# Minibinder design against regulator of G-protein signalling 3

The target was regulator of G-protein signalling 3, isoform 1, possibly a single domain of it.

Target sequence: SMRYRQITIPRGKDGFGFTICCDSPVRVQAVDSGGPAERAGLQQLDTVLQLNERPVEHWKCVELAHEIRSCPSEIILLVWRMVPQVKPGPD

Starting binder sequence: MIIVYKGGKSENYEDIDEELFKDYIVKQQKLEPVKMKDGEIRYSLALLLKNKNGEEIRIEGIFKSQEELKKFLDELSKKNPGLFKEVKI

Computed backbone of the complex, before any changes:
């Protein structure tokens, strides 16, 4: 019921377009409609495990935010996502 | 069903005073799927809240869908400004 996903988010005009909260691990609290994170497939409730291949599961929210804001063009997140029990969709 | 635990006591979330969470911040969240005896999947949420004195509140709930869980989190945040330390990126 949990899946790892790698999500690449380009920096947009107003940042990356999502909100994080909580510490160790940090979790996606909201994703801006129409923003870069939404288009890249980031979802509310995703748990952030890596930033640019660095492990961050034990980081505080403010530390992670600071590091993300320092990235000039894009970020690569590894997230842990709770998925529904499968009813296979048309794939 | 959502239960709030404080100081060795528990109450249903529906019965609590909104002031109960004043000056508390959610420190950690735990989300996991739970398989019930009837084979249905539910979604378990556990929140750990702390205030500046280190006093703890736990909120525990089981939801029929992730959508109901998300609605609960969104409403909890809306009703209790500052409970979630959010950082916009």
């Amino acid at each position: 019921s949990m899946r790892y996903r790698q999500i690449t988010i380009p920096r947009g005009k107003d940042g990356f377009g999502f909100t994080i909260c909580c510490d160790s691990p940090v979790r996606v609290q909201a994703v801006d409609s129409g923003g870069p994170a939404e288009r890249a497939g980031l979802q509310q409730l995703d748990t952030v495990l890596q930033l640019n291949e660095r492990p961050v599961e034990h980081w505080k929210c403010v530390e992670l935010a600071h590091e993300i804001r320092s990235c000039p063009s894009e970020i690569i997140l590894l997230v842990w996502r709770m998925v529904p029990q499968v009813k296979p969709g048309p794939d | 069903m959502i239960i709030v635990y404080k100081g060795g006591k528990s109450e249903n979330y529906e019965d609590i005073d909104e002031e109960l969470f004043k000056d508390y911040i959610v420190k950690q969240q735990k989300l996991e799927p739970v398989k019930m005896k009837d084979g249905e999947i539910r979604y378990s949420l556990a929140l750990l809240l702390k205030n500046k004195n280190g006093e703890e509140i736990r909120i525990e709930g089981i939801f029929k869908s992730q959508e109901e869980l998300k609605k609960f989190l969104d409403e909890l945040s809306k009703k209790n400004p500052g409970l979630f330390k959010e950082v916009k990126i």

All structures and effects on binding here were computed from models of the complex, not measured.

## Trial 1: E32I

The first substitution, E32I, was predicted to hurt binding. The binder's E32, in strand 3, only grazed the target's M82, and isoleucine made no lasting contact there. Nearby, the binder's K27 lost its backbone hydrogen bond to target D23, and the binder's Q29 drew away from target C22 and R27. New contacts from binder K85 to target C22 and binder V87 to target I20 evidently did not compensate. A hydrophobic side chain with nothing to cover may have shifted how the strand sat. The starting sequence remained the working design.

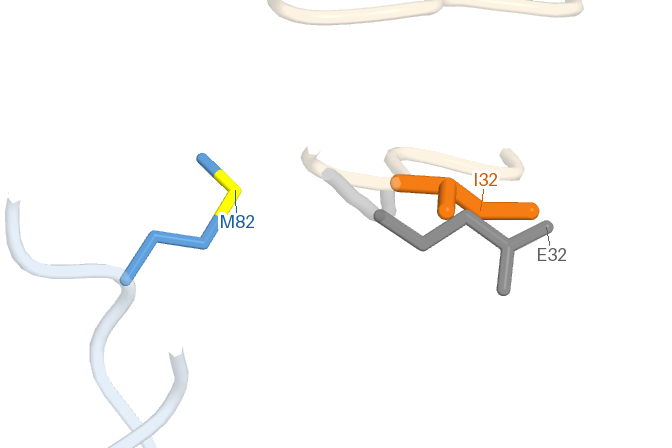
E32I near the target's M82, with the old side chain in gray, the new one in orange and target residues in blue. Here and below, any dashes link polar atoms that lie close in one sampled model; the description keeps to bonds found in a majority of the models.

## Trial 2: I89K

Modelling suggested that I89K loosened binding greatly relative to the working design. The binder's last residue, I89, had nestled among the target's F16, F18, I20, A65 and I68, while its backbone hydrogen-bonded to target F16, G17 and F18. The lysine variant could not be placed reliably, so its contacts are unknown. The likely cause was the cost of bringing a charged side chain into a hydrophobic pocket. I89 stayed.

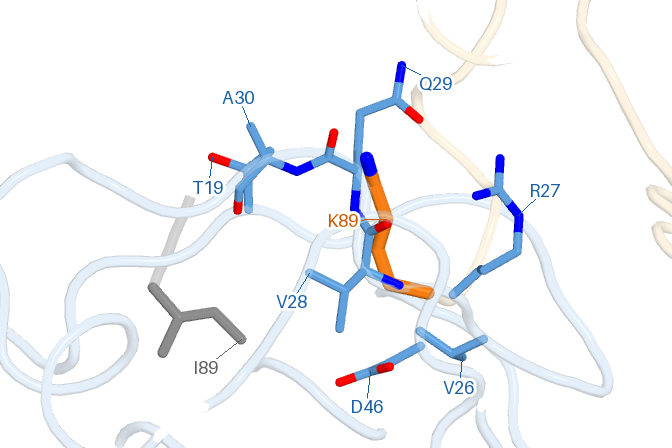
The I89K variant overlaid on the earlier design's pose, with target T19, V26, R27, V28, Q29, A30 and D46.

## Trial 3: E32R

The E32R variant, modelled with the target, seemed about as strong a binder as the working design. Like glutamate, arginine only brushed the target's M82, and the binder's Q29 lost touch with target C22 at no evident cost. Since either charge was tolerated and isoleucine was not, position 32 appeared to prefer a polar residue without needing a particular partner. The substitution was not kept.

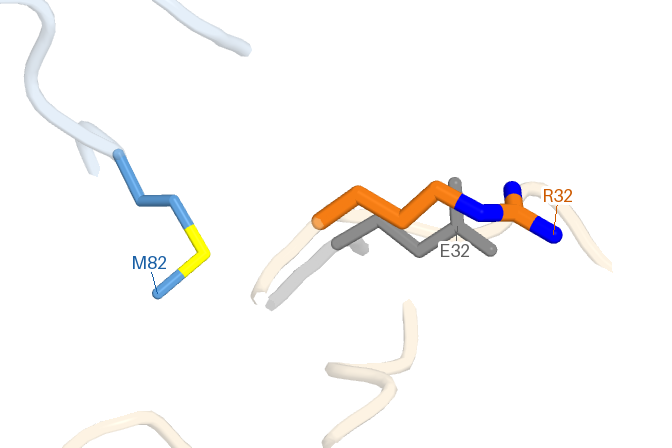
E32R beside the target's M82.

## Trial 4: L69Q

The computed verdict on L69Q was strongly detrimental. The binder's L69, in helix 1, rested against the target's L45. Glutamine made only glancing contact with target L45 and M82, and the binder's L31 also parted from M82. A polar amide is a poor substitute in a leucine-to-leucine contact, and it probably disturbed the surrounding hydrophobic patch. Leucine was retained.

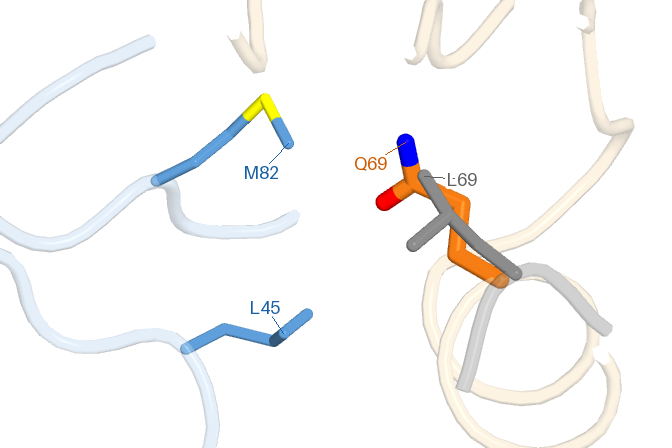
L69Q with the target's L45 and M82.

## Trial 5: Q29L

With Q29L, the binder ranked far below the working design in predicted binding. The binder's Q29, in strand 3, lay against the target's C22 and R27 and hydrogen-bonded to R27. Leucine still touched R27, but it lost C22 and had no polar group to make the bond. Binder L31 also left target L45, and binder D74 lost its hydrogen bond to target Q44. The position seemed to need a side chain capable of hydrogen bonding, and Q29L was dropped.

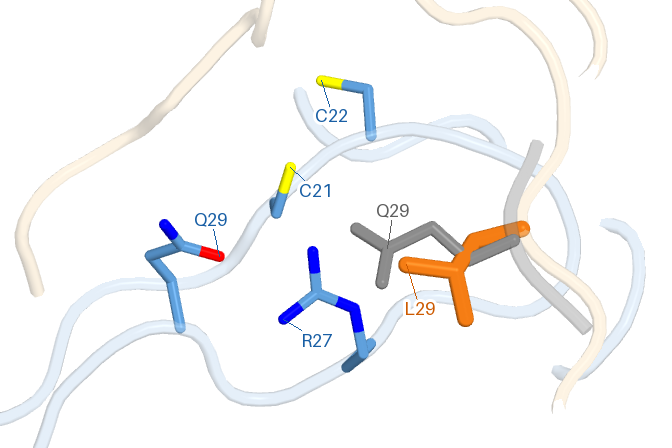
Q29L with the target's C21, C22, R27 and Q29.

## Trial 6: Q29N

Next came Q29N, which was predicted to help binding. Asparagine keeps the amide of glutamine on a side chain one carbon shorter. In place of the old contacts with target C22 and R27, the binder's N29 sat against target D23 and hydrogen-bonded to it and to the backbone of P25. Its own backbone paired with that of target S24.

The neighbourhood rearranged as well. Binder K27 moved its backbone bond from target D23 to S24, binder V26 met target D23, and binder F84 met target C21. Binder V87 gave up target C61, and binder I89 lost its bond to target G17. The shorter amide apparently let strand 3 fit the target's polar loop more closely. The Q29N variant became the working design.

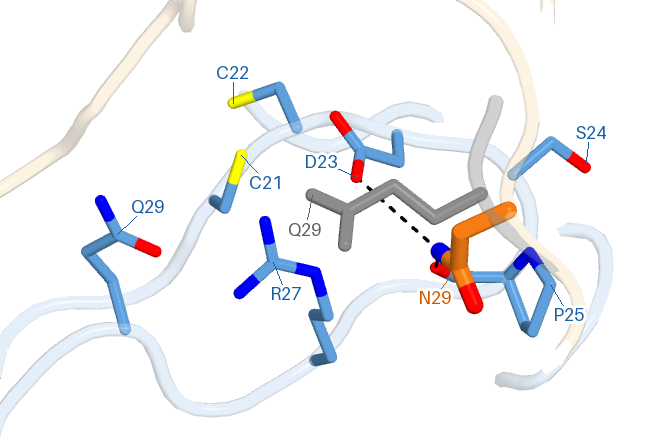
Q29N with the target's C21, C22, D23, S24, P25, R27 and Q29.

## Trial 7: E86K

The modelled complex suggested that E86K left binding essentially unchanged. The binder's E86, in strand 6, lay across the target's T19 and Q29 and hydrogen-bonded to the latter. Lysine covered the same residues without that bond, while binder L31 reached target R27 and binder P33 reached target S1 and M2. A long side chain lying over this surface may have mattered more than its charge, although the added contacts could have masked a loss. E86 was left in place.

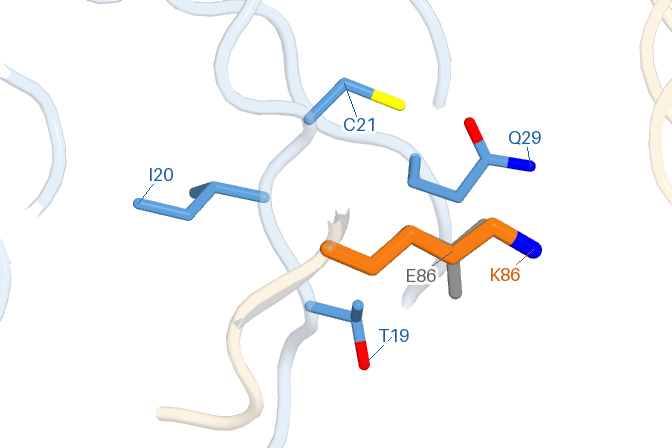
E86K with the target's T19, I20, C21 and Q29.

## Trial 8: Q28I

In the model, the Q28I variant appeared to be a much weaker binder than the working design. The binder's Q28 only skimmed target D23 and S24, and isoleucine held no persistent contact. The larger changes were on either side: binder K27 and N29 lost their backbone bonds to target S24, and binder V26 left target D23. A new backbone bond from binder N29 to target R27, and renewed contact between binder V87 and target C61, did not make up for this. The branched, nonpolar side chain may have pushed strand 3 off the loop. It was not adopted.

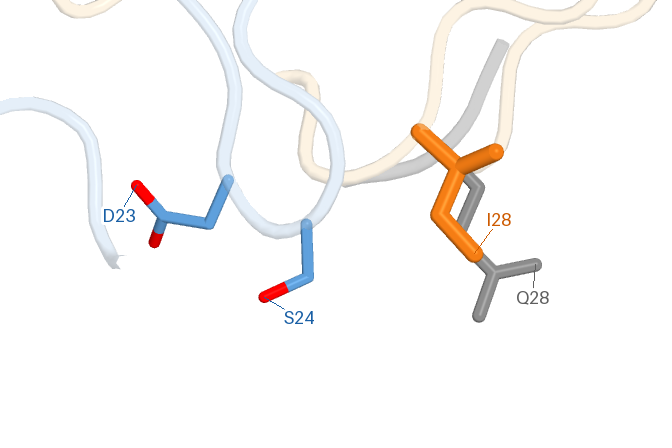
Q28I near the target's D23 and S24.

## Trial 9: Y43L

Y43L was judged detrimental to predicted binding. The binder's Y43, in strand 4, leaned on the target's M82. Leucine kept that contact and added one with target P84, so a loss of partners does not explain the result. Aromatic rings pair well with methionine, and the ring may have offered a better surface or supported the binder's own fold. Tyrosine stayed.

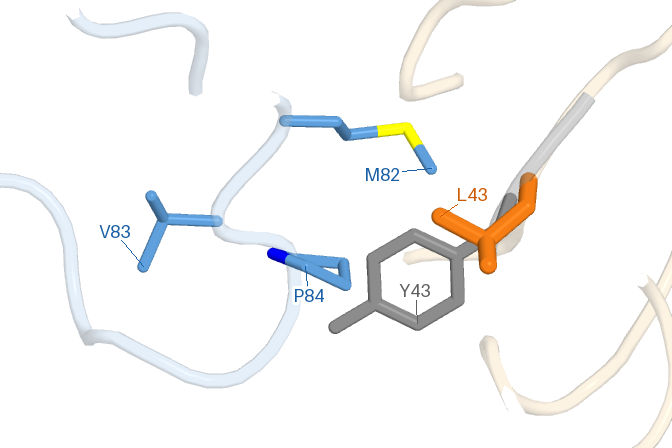
Y43L with the target's M82, V83 and P84.

## Trial 10: Y43A

Y43A placed the binder far below the working design in expected affinity. Alanine still touched the target's M82, and binder P33 gained a contact with target M2, but a methyl group covers much less surface than a tyrosine ring. The order of tyrosine, then leucine, then alanine suggested that side-chain bulk mattered here. Y43 was again retained.

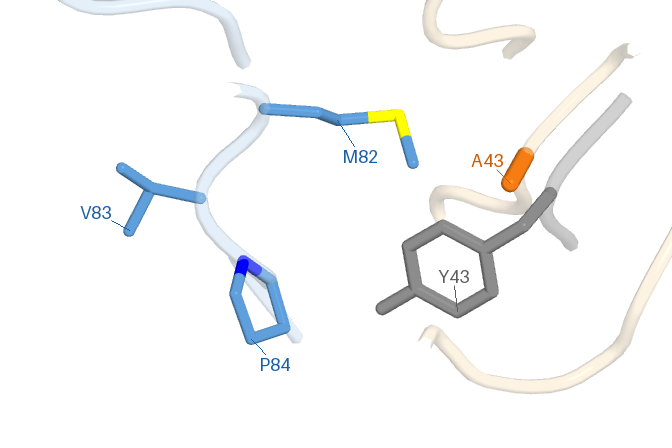
Y43A with the target's M82, V83 and P84.

## Trial 11: D74S

D74S, for its part, was predicted to weaken binding. The binder's D74, in helix 1, hydrogen-bonded to the target's Q44. Serine, shorter and uncharged, made no stable contact with the target and presumably could not span the gap. A new contact between binder P33 and target S1 did not offset the loss, and the working design kept D74.

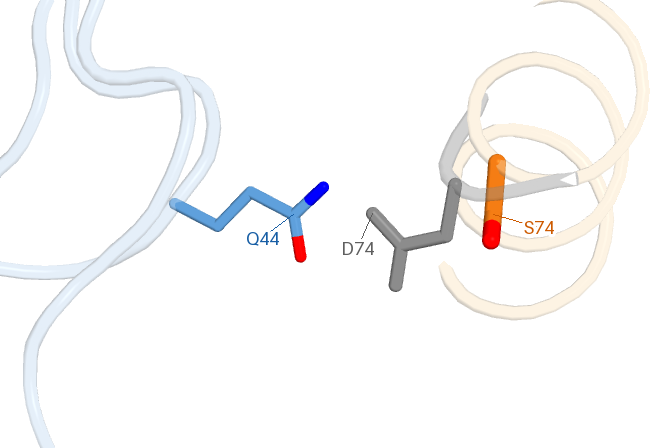
D74S near the target's Q44.

## Trial 12: F84Y

Modelling indicated that F84Y loosened binding substantially. The binder's F84, in a loop, sat against the target's C21 and R27. Tyrosine kept C21 but lost R27, which instead hydrogen-bonded to binder N29 and touched binder L31. The only chemical difference is a hydroxyl group, so the site may have had little room for it or no good partner to offer it. The substitution was discarded.

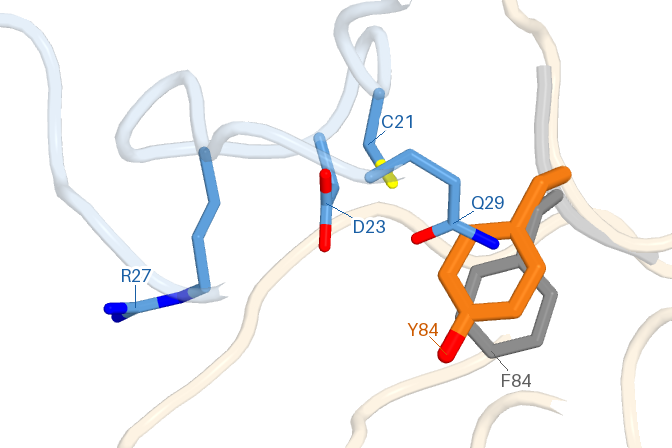
F84Y with the target's C21, D23, R27 and Q29.

## Trial 13: I41G

The I41G variant, as modelled, looked a far weaker binder. The binder's I41, in strand 4, had touched target Q85 in the starting design but had no consistent target contact in the working design. Glycine came marginally close to Q85, and binder P33 gained target S1 and M2. These contacts do not account for the drop. Isoleucine favors strands and glycine makes them flexible, so the damage may have been to the binder's own sheet. I41 was kept.

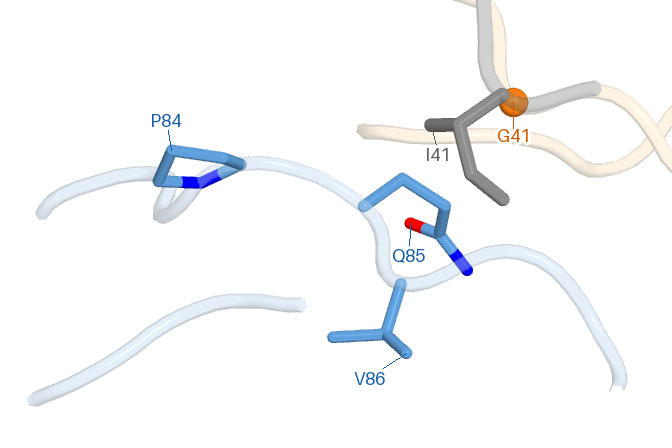
I41G with the target's P84, Q85 and V86.

## Trial 14: K70A

The computed verdict on K70A was beneficial. The binder's K70, in helix 1, lay against the target's Q44 and L45, whereas alanine touched only L45. No contact was gained, so the contacts alone do not explain the improvement. Alanine favors helices, and it may also have removed a flexible, charged side chain from the edge of a hydrophobic patch. K70A was carried forward, making Q29N/K70A the working design.

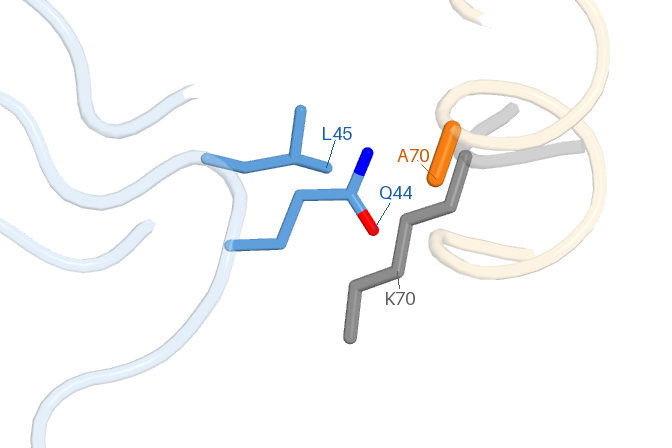
K70A with the target's Q44 and L45.

## Trial 15: K30R

With K30R, predicted binding was about level with the working design. Neither lysine nor arginine at this strand 3 position of the binder engaged the target in a lasting way. Exchanging one long, positive side chain for another, out of the target's reach, probably altered little. K30 remained.

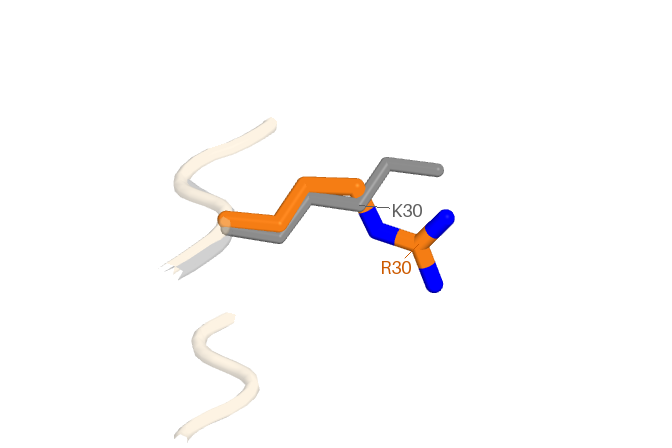
K30R, with no target residue near enough to be shown.

## Trial 16: L69Q

L69Q, now made on the Q29N/K70A design, was predicted to hurt binding severely. The binder's L69 still rested on the target's L45, and the glutamine variant gave no dependable placement from which to read contacts. Together with trial 4, this suggested that the position needed its hydrophobic side chain in both backgrounds. Leucine stayed.

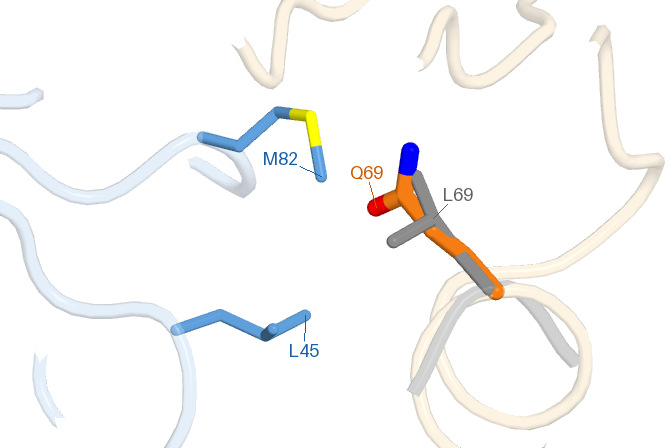
The L69Q variant overlaid on the earlier design's pose, with the target's L45 and M82.

## Final design

The best design overall was Q29N/K70A. Its predicted binding was far better than that of the starting design, and its interface was modelled with confidence.

Final binder sequence: MIIVYKGGKSENYEDIDEELFKDYIVKQNKLEPVKMKDGEIRYSLALLLKNKNGEEIRIEGIFKSQEELAKFLDELSKKNPGLFKEVKI

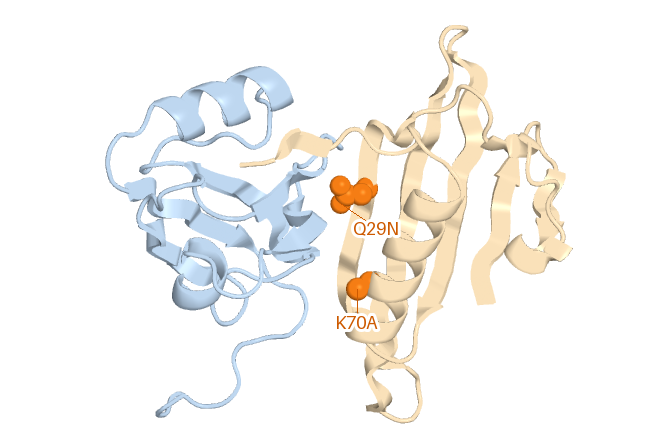
The whole final complex, with the target in pale blue, the binder in pale orange and the side chains that differ from the start as orange spheres.

## What the target wants from a binder

The predictions favored a binder whose C-terminal segment ran along the target's strand, with backbone bonds from binder K85, V87 and I89 to target C22, I20, F16 and F18. They favored a hydrophobic final residue, here isoleucine, in the pocket of target F16, F18, I20, A65 and I68, and phenylalanine at binder position 84 against target C21 and R27. Binder K88 formed a salt bridge with target D32, though it was never varied.

At the target's D23–P25 loop, the models preferred a short amide at binder position 29 and intact backbone pairing along strand 3. Around target L45 and M82, they preferred leucine at binder position 69, a small alanine at 70 and a large aromatic residue at 43, with aspartate at 74 reaching target Q44.

The predictions argued against charge at binder position 89, a polar residue at 69, an added hydroxyl at 84, smaller side chains at 43 or 74, and glycine at 41. They also disfavored the hydrophobic replacements tried at 28, 29 and 32, even where the original residue hardly met the target. Positions 30, 32 and 86 accepted other long, charged side chains with little predicted effect.